# A minibinder against a NimA-like flavoprotein

A histidine sits on one of this target's strands, a polar ring in a site that also includes helical leucines and a lysine-bearing stretch of backbone. The target is a bacterial nitroimidazole reductase NimA-like, FMN-containing flavoprotein of the pyridoxamine 5'-phosphate oxidase superfamily. Every structure and binding outcome here is a computational estimate, and none has been measured.

Target sequence: MTGYHMRRKDREISDPAELRRILREGKYAVIAMCRGNEPYVVTLSYGYDQSEHACYFHAALQGQKIEFIRENPQVCATVIEDGGYLADQCAHRYATVVLRGEMTLLQDRAEKEHGLNVILNQLERNPAPIKARTVKDPAAYDRVAVLRLAIRDCSGKRGS

Starting binder, 68 residues: GRVTPEQLREIDELIDQAEKALAASKDDDEQFYLLGMLFSLEDAKANPGDIPAEEARAMIDRYKEALQ

Structure prediction before any mutation:
């Protein structure tokens, strides 16, 4: 059995464009990781690269999340679009996307630059792109951590 | 150790200072450094148990020095 299968198909988001829209408009994701039987969760801002079908995250250089990813790169992440509470209907309008895949800590300068630009494009209305040839101190890239989630499986669900 | 409430307040102050410095900056290397600083501070704020308190203290002190 591969991937997650939705049990209630009437709430499944079946349109791939809608899944991509939710990922493009989201600002942060909750990321579940595991080391042996030990679960761990972090929340990180991200950017979605549609052409690669990947998400990029910025992070601090140190922390338990780095140790967990090194030991087990398989993660499950969720992005939630909260449409608010519908008082007259006693319901919440929402959509969620669940991502599964491999998370890696980027080492390569060009990959980090790309990931940072993907993140900035998603979080900023008019971002100035980071260009490797204008950053003169090569050690600067050693002072930032960029994570990449290669999305193996993407599924969605909506309420109302 | 976790990041303390006092450290979280210091992180909030640093984020504000770094955002203002970034908005005023015209140097690409400086802008990149400030962006990295903001990323680290935001991670520590969103995930207070992820970084040990002593490492968070060292980070805060380093960034305070850098923003003088």
């Amino acid at each position: 059995m591969t991937g997650y299968h939705m049990r209630r198909k009437d709430r499944e988001i079946s349109d791939p464009a809608e899944l991509r829209r939710i990922l493009r408009e989201g600002k942060y994701a909750v990321i579940a990781m595991c080391r042996g039987n030990e679960p761990y969760v972090v929340t990180l801002s991200y950017g979605y690269d549609q052409s690669e079908h990947a998400c990029y995250f910025h992070a601090a250089l140190q922390g338990q999340k780095i140790e967990f990813i090194r030991e087990n790169p398989q993660v499950c992440a969720t992005v939630i679009e909260d449409g608010g509470y519908l008082a007259d209907q006693c319901a919440h309008r929402y959509a969620t996307v669940v991502l599964r895949g491999e998370m890696t800590l980027l080492q390569d300068r060009a990959e980090k630059e790309h990931g940072l630009n993907v993140i900035l494009n998603q979080l900023e209305r008019n971002p100035a792109p980071i260009k490797a040839r204008t950053v003169k101190d090569p050690a600067a890239y050693d002072r930032v951590a960029v994570l990449r989630l290669a999305i193996r499986d993407c599924s969605g669900k909506r309420g109302s | 150790g976790r990041v303390t409430p006092e450290q979280l307040r210091e992180i909030d102050e640093l984020i504000d200072q770094a955002e203002k410095a970034l908005a005023a900056s015209k140097d690409d290397d400086e802008q990149f450094y400030l962006l990295g600083m903001l990323f680290s501070l935001e991670d520590a704020k969103a995930n207070p148990g992820d970084i040990p308190a002593e490492e968070a203290r060292a980070m805060i002190d380093r960034y305070k020095e850098a923003l003088q």

In the starting model, the binder lays its second helix across the site. Binder F32, L35 and F39 face a largely nonpolar surface running from target V135 past L120 to the histidine, H58. Binder D29 meets target K136 at one end, while binder D43 and D50 pair with target K65 at the other.

Each mutant is built on the best design so far, the incumbent, and compared with it. All substitutions are in the binder.

## The charged surface and the loop after helix 2

We begin with R to E at position 62. The predicted binding outlook is strongly positive, and this mutant becomes the incumbent. Neither side chain holds a steady target contact from this spot on helix 3, but binder E19 and E42 gain salt bridges to target R125. A more negative binder may suit this basic neighborhood, although the local contacts do not explain so large a gain.

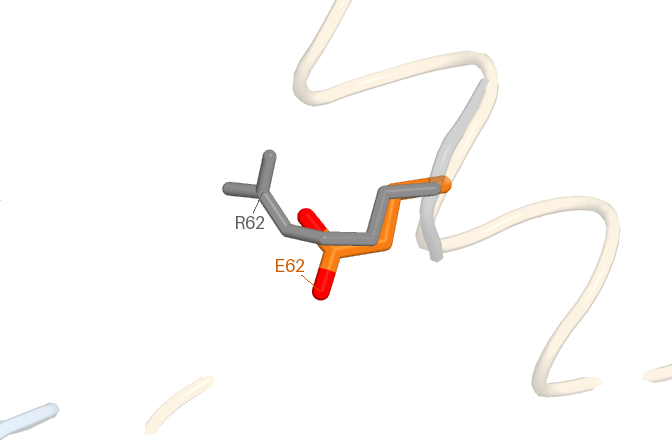
R to E at position 62, with the old side chain gray and the new one orange; target residues, blue in these close-ups, are too distant to appear. Each close-up shows one of several predicted models, with close polar atoms joined by dashes; the discussion ignores those that don't recur across predictions.

Next come E to R at position 19, D to G at 50 and I to T at 51. Due to these substitutions, the modelled interaction is severely undermined, and the binder sits differently. Binder R19 loses the salt bridge to target R125. Binder D50 had hydrogen-bonded to target Y40 and the backbone of Q64 and K65, besides pairing with K65's charge; glycine makes only a backbone hydrogen bond to target T43. Position 51 loses a marginal contact. The vanished polar network is a plausible cause, though it is not tested alone.

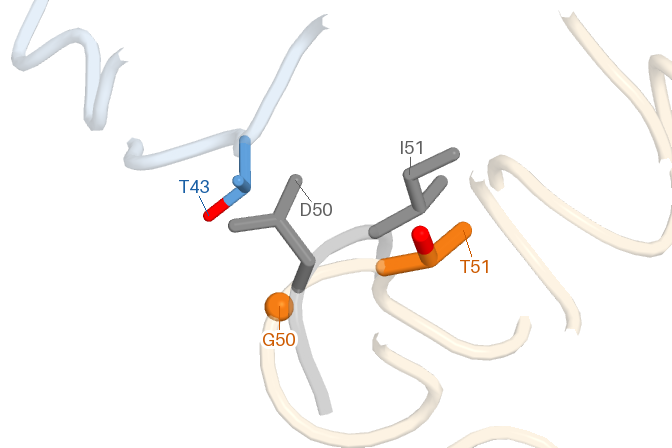
D to G at position 50 and I to T at 51 near target T43, with the old binder laid onto the new pose.

Following D to F at position 28, D to V at 43 and N to H at 47, the binder is predicted to bind far more weakly. No reliable pose emerges, so we can only read the old contacts. Binder D28 hydrogen-bonded to target T134, binder N47 to the backbone of target T43, and binder D43 to the backbone of target A60 while pairing with K65. Phenylalanine and valine side chains cannot make such bonds.

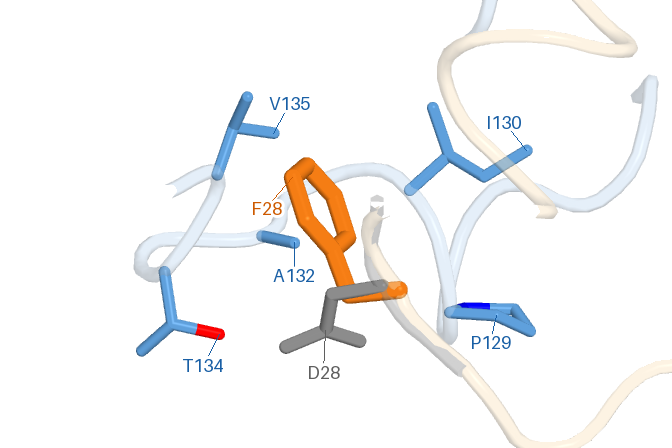
D to F at position 28, laid onto the earlier pose beside target I130, T134 and V135.

The next mutant carries D to A at position 29, F to Y at 39 and E to P at 42. What it does to predicted binding is reduce it sharply, leaving the placement uncertain. Alanine lacks the carboxylate that bonded to target K136's backbone, and tyrosine adds a hydroxyl where the ring met target H58, L116 and L120. Proline removes the partner of target R125 and may also distort helix 2.

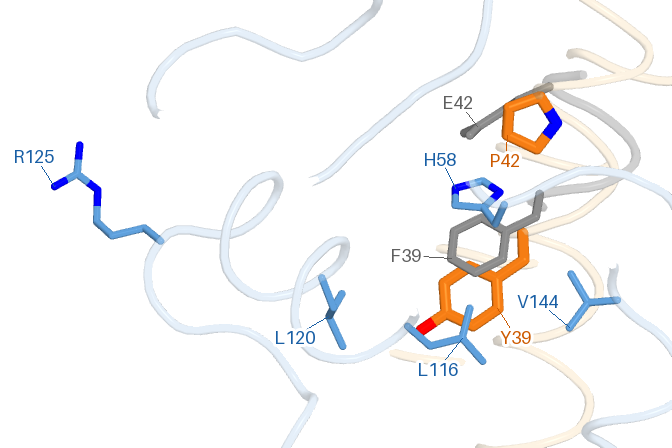
F to Y at position 39 and E to P at 42, with target H58, L116, L120 and R125.

Under L to I at position 22, S to Q at 40 and D to G at 50, the interface is expected to become much weaker. The model cannot settle on a pose. Binder L22 had no steady target contact, while the small S40 rested against target A60, where glutamine may be crowded. Glycine again strips away the carboxylate at 50. The mutant from position 62 remains the incumbent.

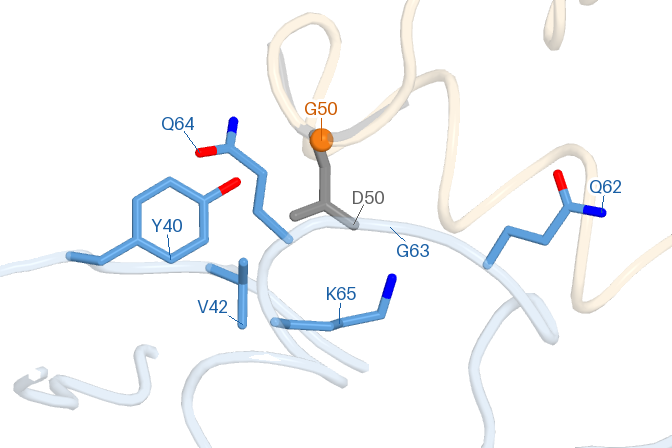
D to G at position 50, laid onto the earlier pose among target Y40, G63, Q64 and K65.

## Along helix 2, from target V135 to K65

Now consider F to L at position 32, A to M at 46 and P to R at 52. The computed outlook is positive, and all three are carried forward. Binder L32 keeps target V135, A140, Y141 and V144 as neighbors and trades L116 for I130. Binder M46 reaches target Y28 and T43, where alanine only grazed T43, and position 52 still has no steady partner. Binder Y33 gains contact with target R143, while binder E42 loses its salt bridge. Better nonpolar fit is a reasonable inference, but the credit cannot be divided.

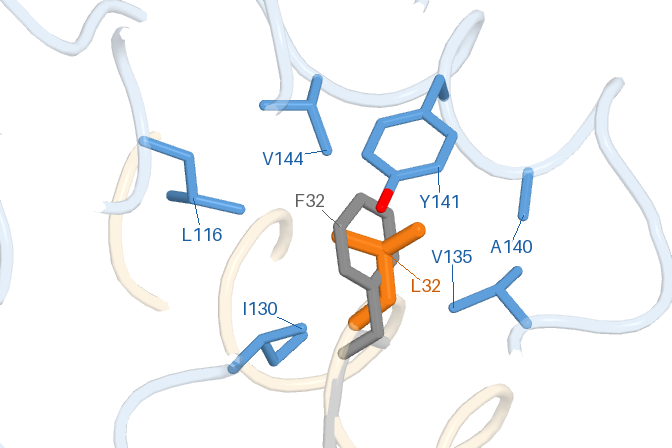
F to L at position 32 among target L116, I130, V135, A140, Y141 and V144.

Due to L to Q at position 22, L to Y at 32 and F to H at 39, the predicted interaction is badly undermined. Position 22 still makes no steady target contact. Binder Y32 hydrogen-bonds to target N117 and meets L116, but leaves I130, A140 and V144. Binder H39 hydrogen-bonds to target H58 but loses L116 and L120, and binder R52 pairs with target E67. New polar bonds apparently fail to repay the lost nonpolar burial, perhaps because those groups must first shed water.

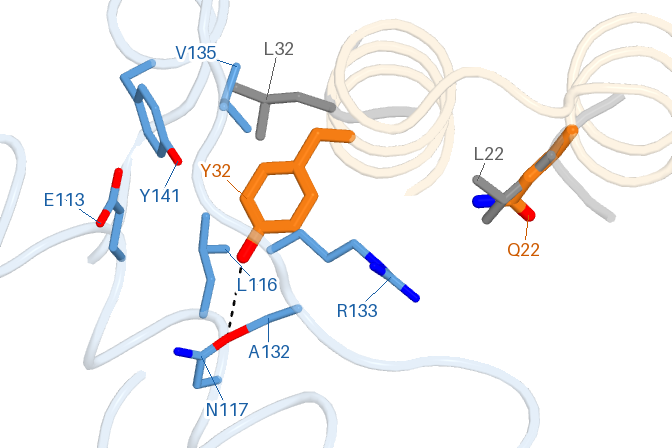
L to Y at position 32 and L to Q at 22, with target L116, N117, V135 and Y141.

Following M to N at position 46, D to S at 50 and E to L at 55, modelled binding is far weaker. No trustworthy pose remains. Asparagine offers less nonpolar surface to target Y28 and T43, and binder E55 had lain against target Q62. Serine can hydrogen-bond, but lacks aspartate's reach and its charge for target K65.

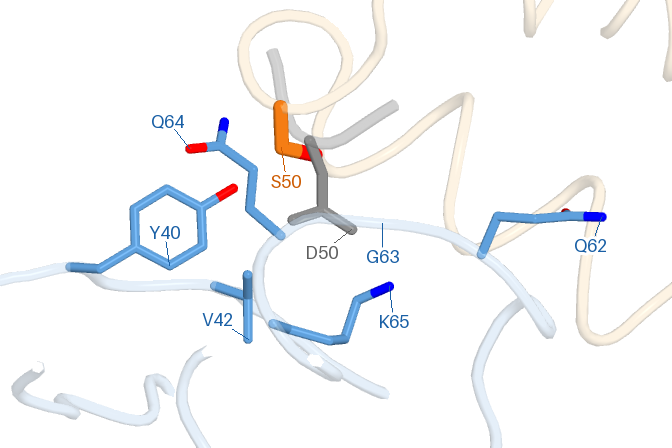
D to S at position 50, laid onto the earlier pose near target Y40, Q64 and K65.

Another mutant combines F to H at position 39, E to Y at 42 and N to Q at 47. Its effect on computed binding is a steep reduction, with no dependable placement. Histidine again puts a polar ring where phenylalanine met the target's leucines. Binder E42 only brushed target H58, while lengthening binder N47 could misplace the amide that bonded to target T43's backbone.

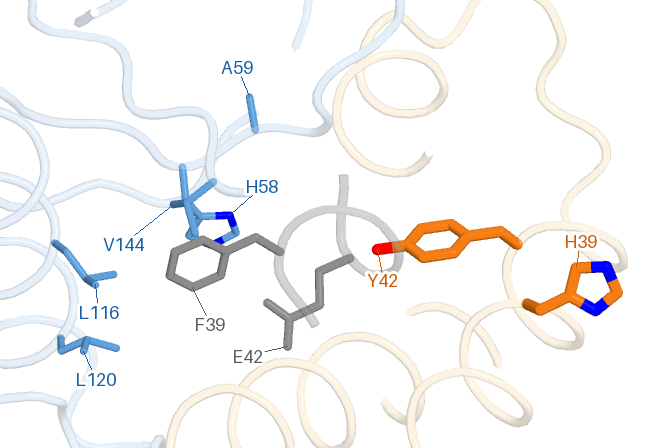
F to H at position 39 and E to Y at 42, laid onto the earlier pose near target H58, L116 and L120.

Under D to Y at position 29, G to M at 36 and D to Q at 50, the predicted interface becomes much weaker. The pose is again unresolved. Both ends of the interface lose a carboxylate, by target K136 and K65 respectively. Methionine also adds bulk where glycine lay close to target R143 and V144, possibly too close to admit a side chain.

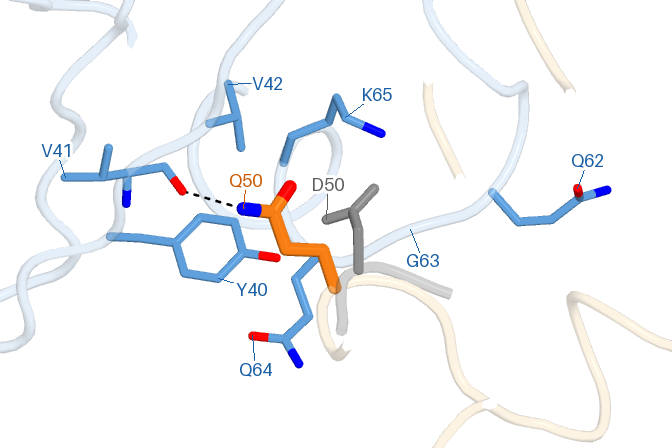
D to Q at position 50, with target Y40, V42, Q64 and K65.

For L to F at position 32, S to E at 40 and N to E at 47, the predicted outlook is strongly negative. Binder F32 swaps target I130 back for L116, and the glutamates keep their predecessors' partners. Binder D43 loses its packing against target A60, although salt bridges form to target R125 and E67. These shifts do not explain so large a drop, especially as phenylalanine served in earlier incumbents.

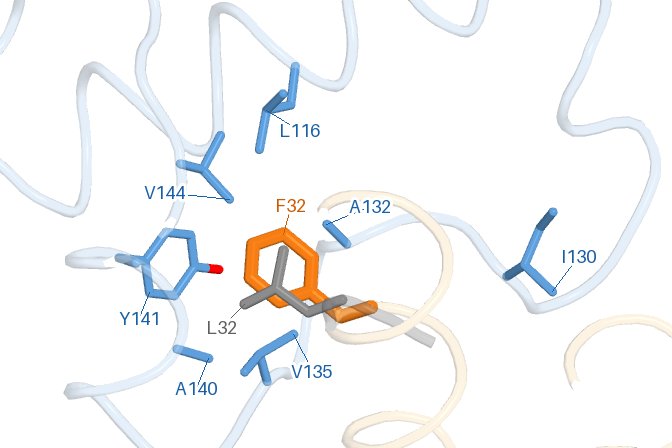
L to F at position 32 among target L116, I130, V135 and Y141.

Due to L to W at position 32, D to V at 43 and I to H at 51, the computed interaction is greatly undermined. No convincing pose is found. Tryptophan may overfill leucine's space by target V135 and Y141, while valine again forfeits the bonds to target A60 and K65. Binder I51 only skimmed target Q62 and G63.

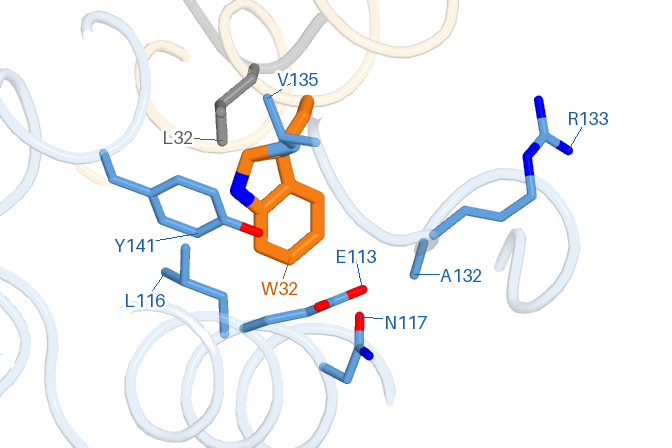
L to W at position 32, with target L116, N117, V135 and Y141.

Following Q to R at position 31, L to I at 32 and L to F at 35, the binder is expected to bind more strongly, and this mutant takes over as incumbent. Binder R31 hydrogen-bonds to target A128's backbone, where glutamine merely brushed I130. Binder I32 gives up target V144 but keeps its other neighbors. Binder F35 adds target L116 to L120 and I130, and binder D28 now touches target I130 too. A compact side chain beside a larger ring may fill this surface better, though no substitution is isolated.

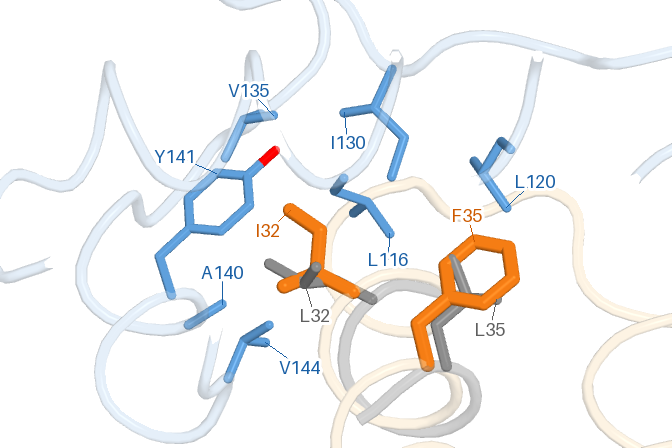
L to I at position 32 and L to F at 35, with target L116, L120, I130, V135 and Y141.

## The surfaces around target H58 and K136

Take D to E at position 28, F to Y at 39 and Y to W at 63. What this mutant does to predicted binding is reduce it. Binder E28 still touches target T134 but loses the hydrogen bond and the contact with I130. Binder Y39 keeps target H58 and L116 while losing I119 and V144. Binder W63 gains a closer contact with target R143, and binder D29 with target D137, apparently without compensating.

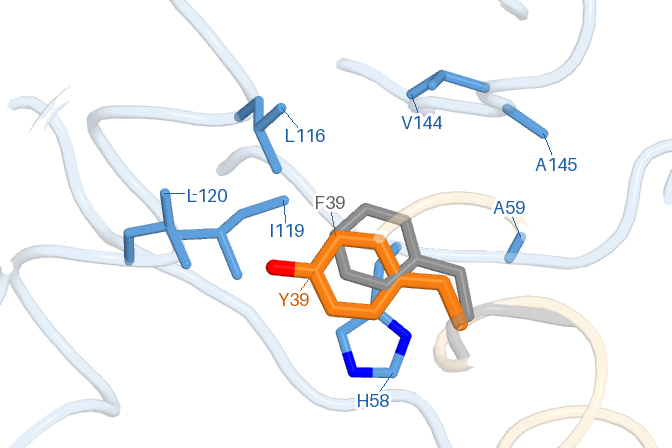
F to Y at position 39 among target H58, L116, I119 and V144.

Under D to L at position 29 alone, the modelled interface becomes weaker. Aspartate touched target V135 and K136 and hydrogen-bonded to the backbone of K136 and D137. Leucine lies against target D137 and A140 without those bonds, and binder D28 and F35 lose some packing. The carboxylate probably helps seat this end of the helix.

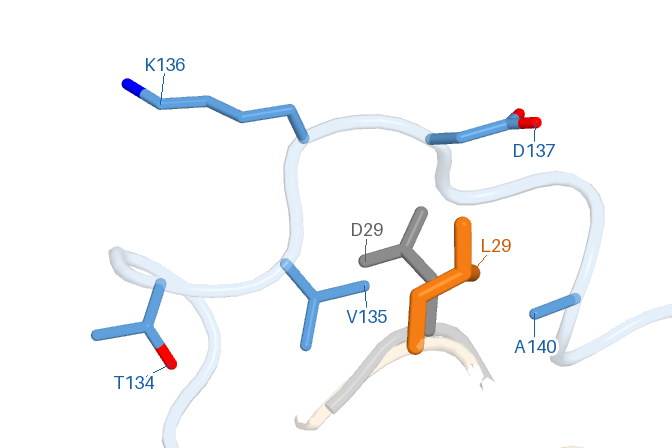
D to L at position 29 beside target V135, K136, D137 and A140.

For F to K at position 39, the computed outlook is strongly negative. Phenylalanine touched target H58, L116, I119 and V144, whereas lysine retains only H58. Binder F35 picks up target I119, but binder D28, R31 and I32 lose contacts. This single substitution suggests that a flexible, charged chain cannot replace the ring in a largely nonpolar hollow.

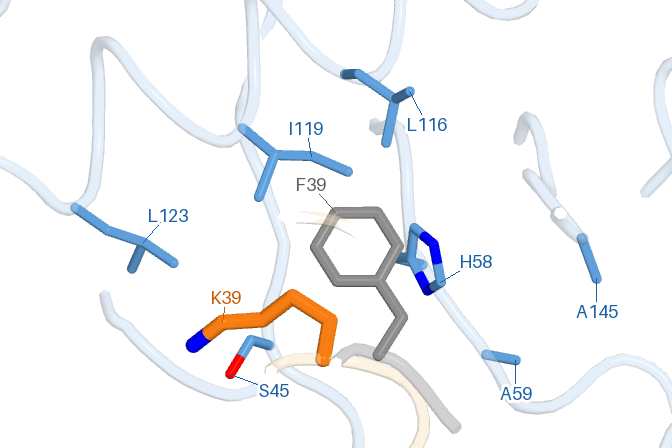
F to K at position 39, with target H58, L116 and I119.

Due to F to V at position 39, G to S at 49 and I to V at 51, the predicted interaction is heavily undermined. The loop substitutions preserve their contacts, including the backbone hydrogen bond from position 49 to target Q64. Binder V39 touches target H58 and bonds to it through its own backbone, but misses L116, I119 and V144. Binder D28 and F35 also lose target I130. Valine is nonpolar but probably too short.

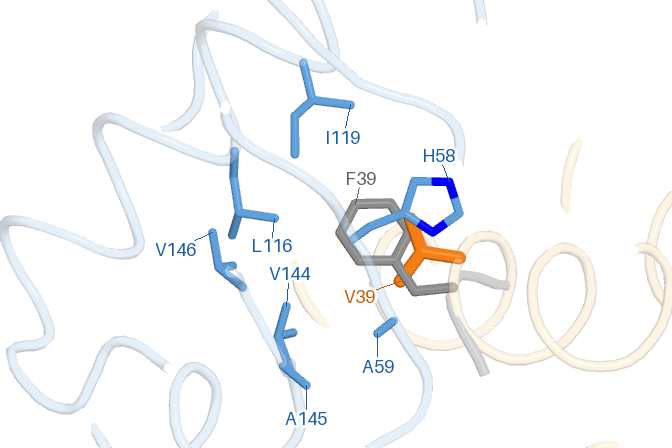
F to V at position 39 near target H58, L116, I119 and V144.

Following D to G at position 29, expected binding is weaker. Glycine just grazes target A140 and loses the bonds to the backbone of K136 and D137. Binder D28 gains a bond to target K131's backbone but loses its packing against T134, and binder R31 settles against target A128. Since leucine and glycine both fall short, the missing carboxylate is a likelier explanation than size.

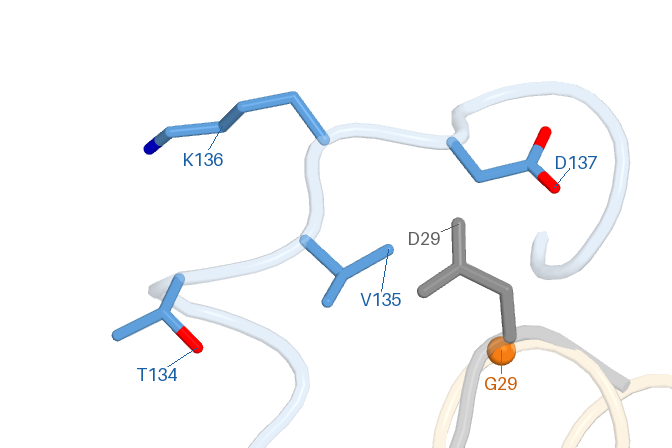
D to G at position 29 beside target T134, V135, K136 and D137.

With D to M at position 28, Y to Q at 33 and F to V at 39, the effect on predicted binding is a large reduction. Binder M28 touches target T134 without a hydrogen bond, and binder Q33 moves from target R143 to A140. Binder V39 reaches only target H58 and A59. Despite new contacts from binder D29 and M37, losses spread to binder R31, F35 and D43, consistent with a less well-seated helix.

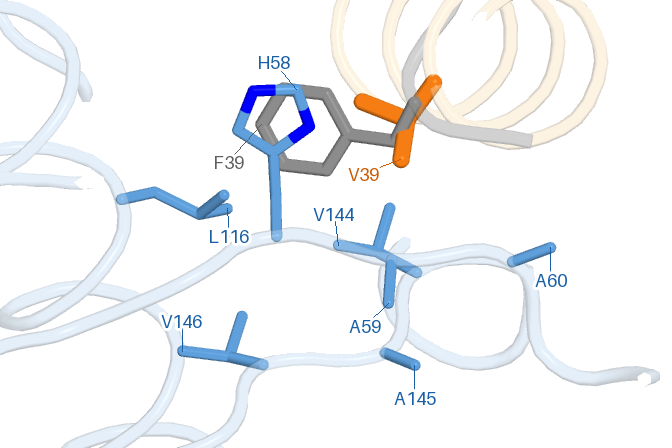
F to V at position 39, with target H58, A59, L116 and V144.

## The whole interface

The best design is the incumbent carrying R31, I32, F35, M46, R52 and E62. It is predicted to bind far better than the start, with a confidently modelled interface in which binder E62 pairs with target R143 and binder D27 with target K136.

Final sequence: GRVTPEQLREIDELIDQAEKALAASKDDDERIYLFGMLFSLEDAKMNPGDIRAEEARAMIDEYKEALQ

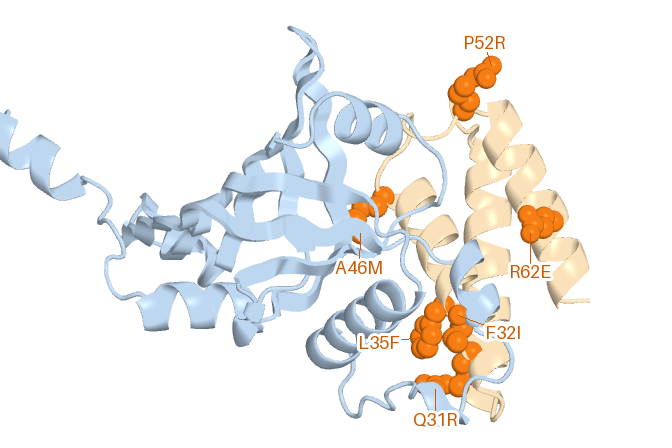
The final complex, with the target pale blue, the binder pale orange and side chains that differ from the start as orange spheres.

The predictions favor a nonpolar center held between polar ends. At binder position 39 they favor phenylalanine, spanning target H58, L116, I119 and V144. Beside it they favor F35 against target L116, L120 and I130, and a medium aliphatic residue at 32 against target V135 and Y141.

At one end, the models favor aspartate at binder position 29 for the backbone of target K136 and D137, supported by binder D28 and R31. At the other, they favor binder D43 and D50 around target K65, with M46 and N47 against target T43. Away from the center, they prefer glutamate to arginine at binder position 62.

The predictions argue against charged, polar or small residues at binder position 39, tyrosine or tryptophan at 32, and removing the interface aspartates. Single substitutions support the preferences at 29, 39 and 62; the others rest on combined changes and are less certain.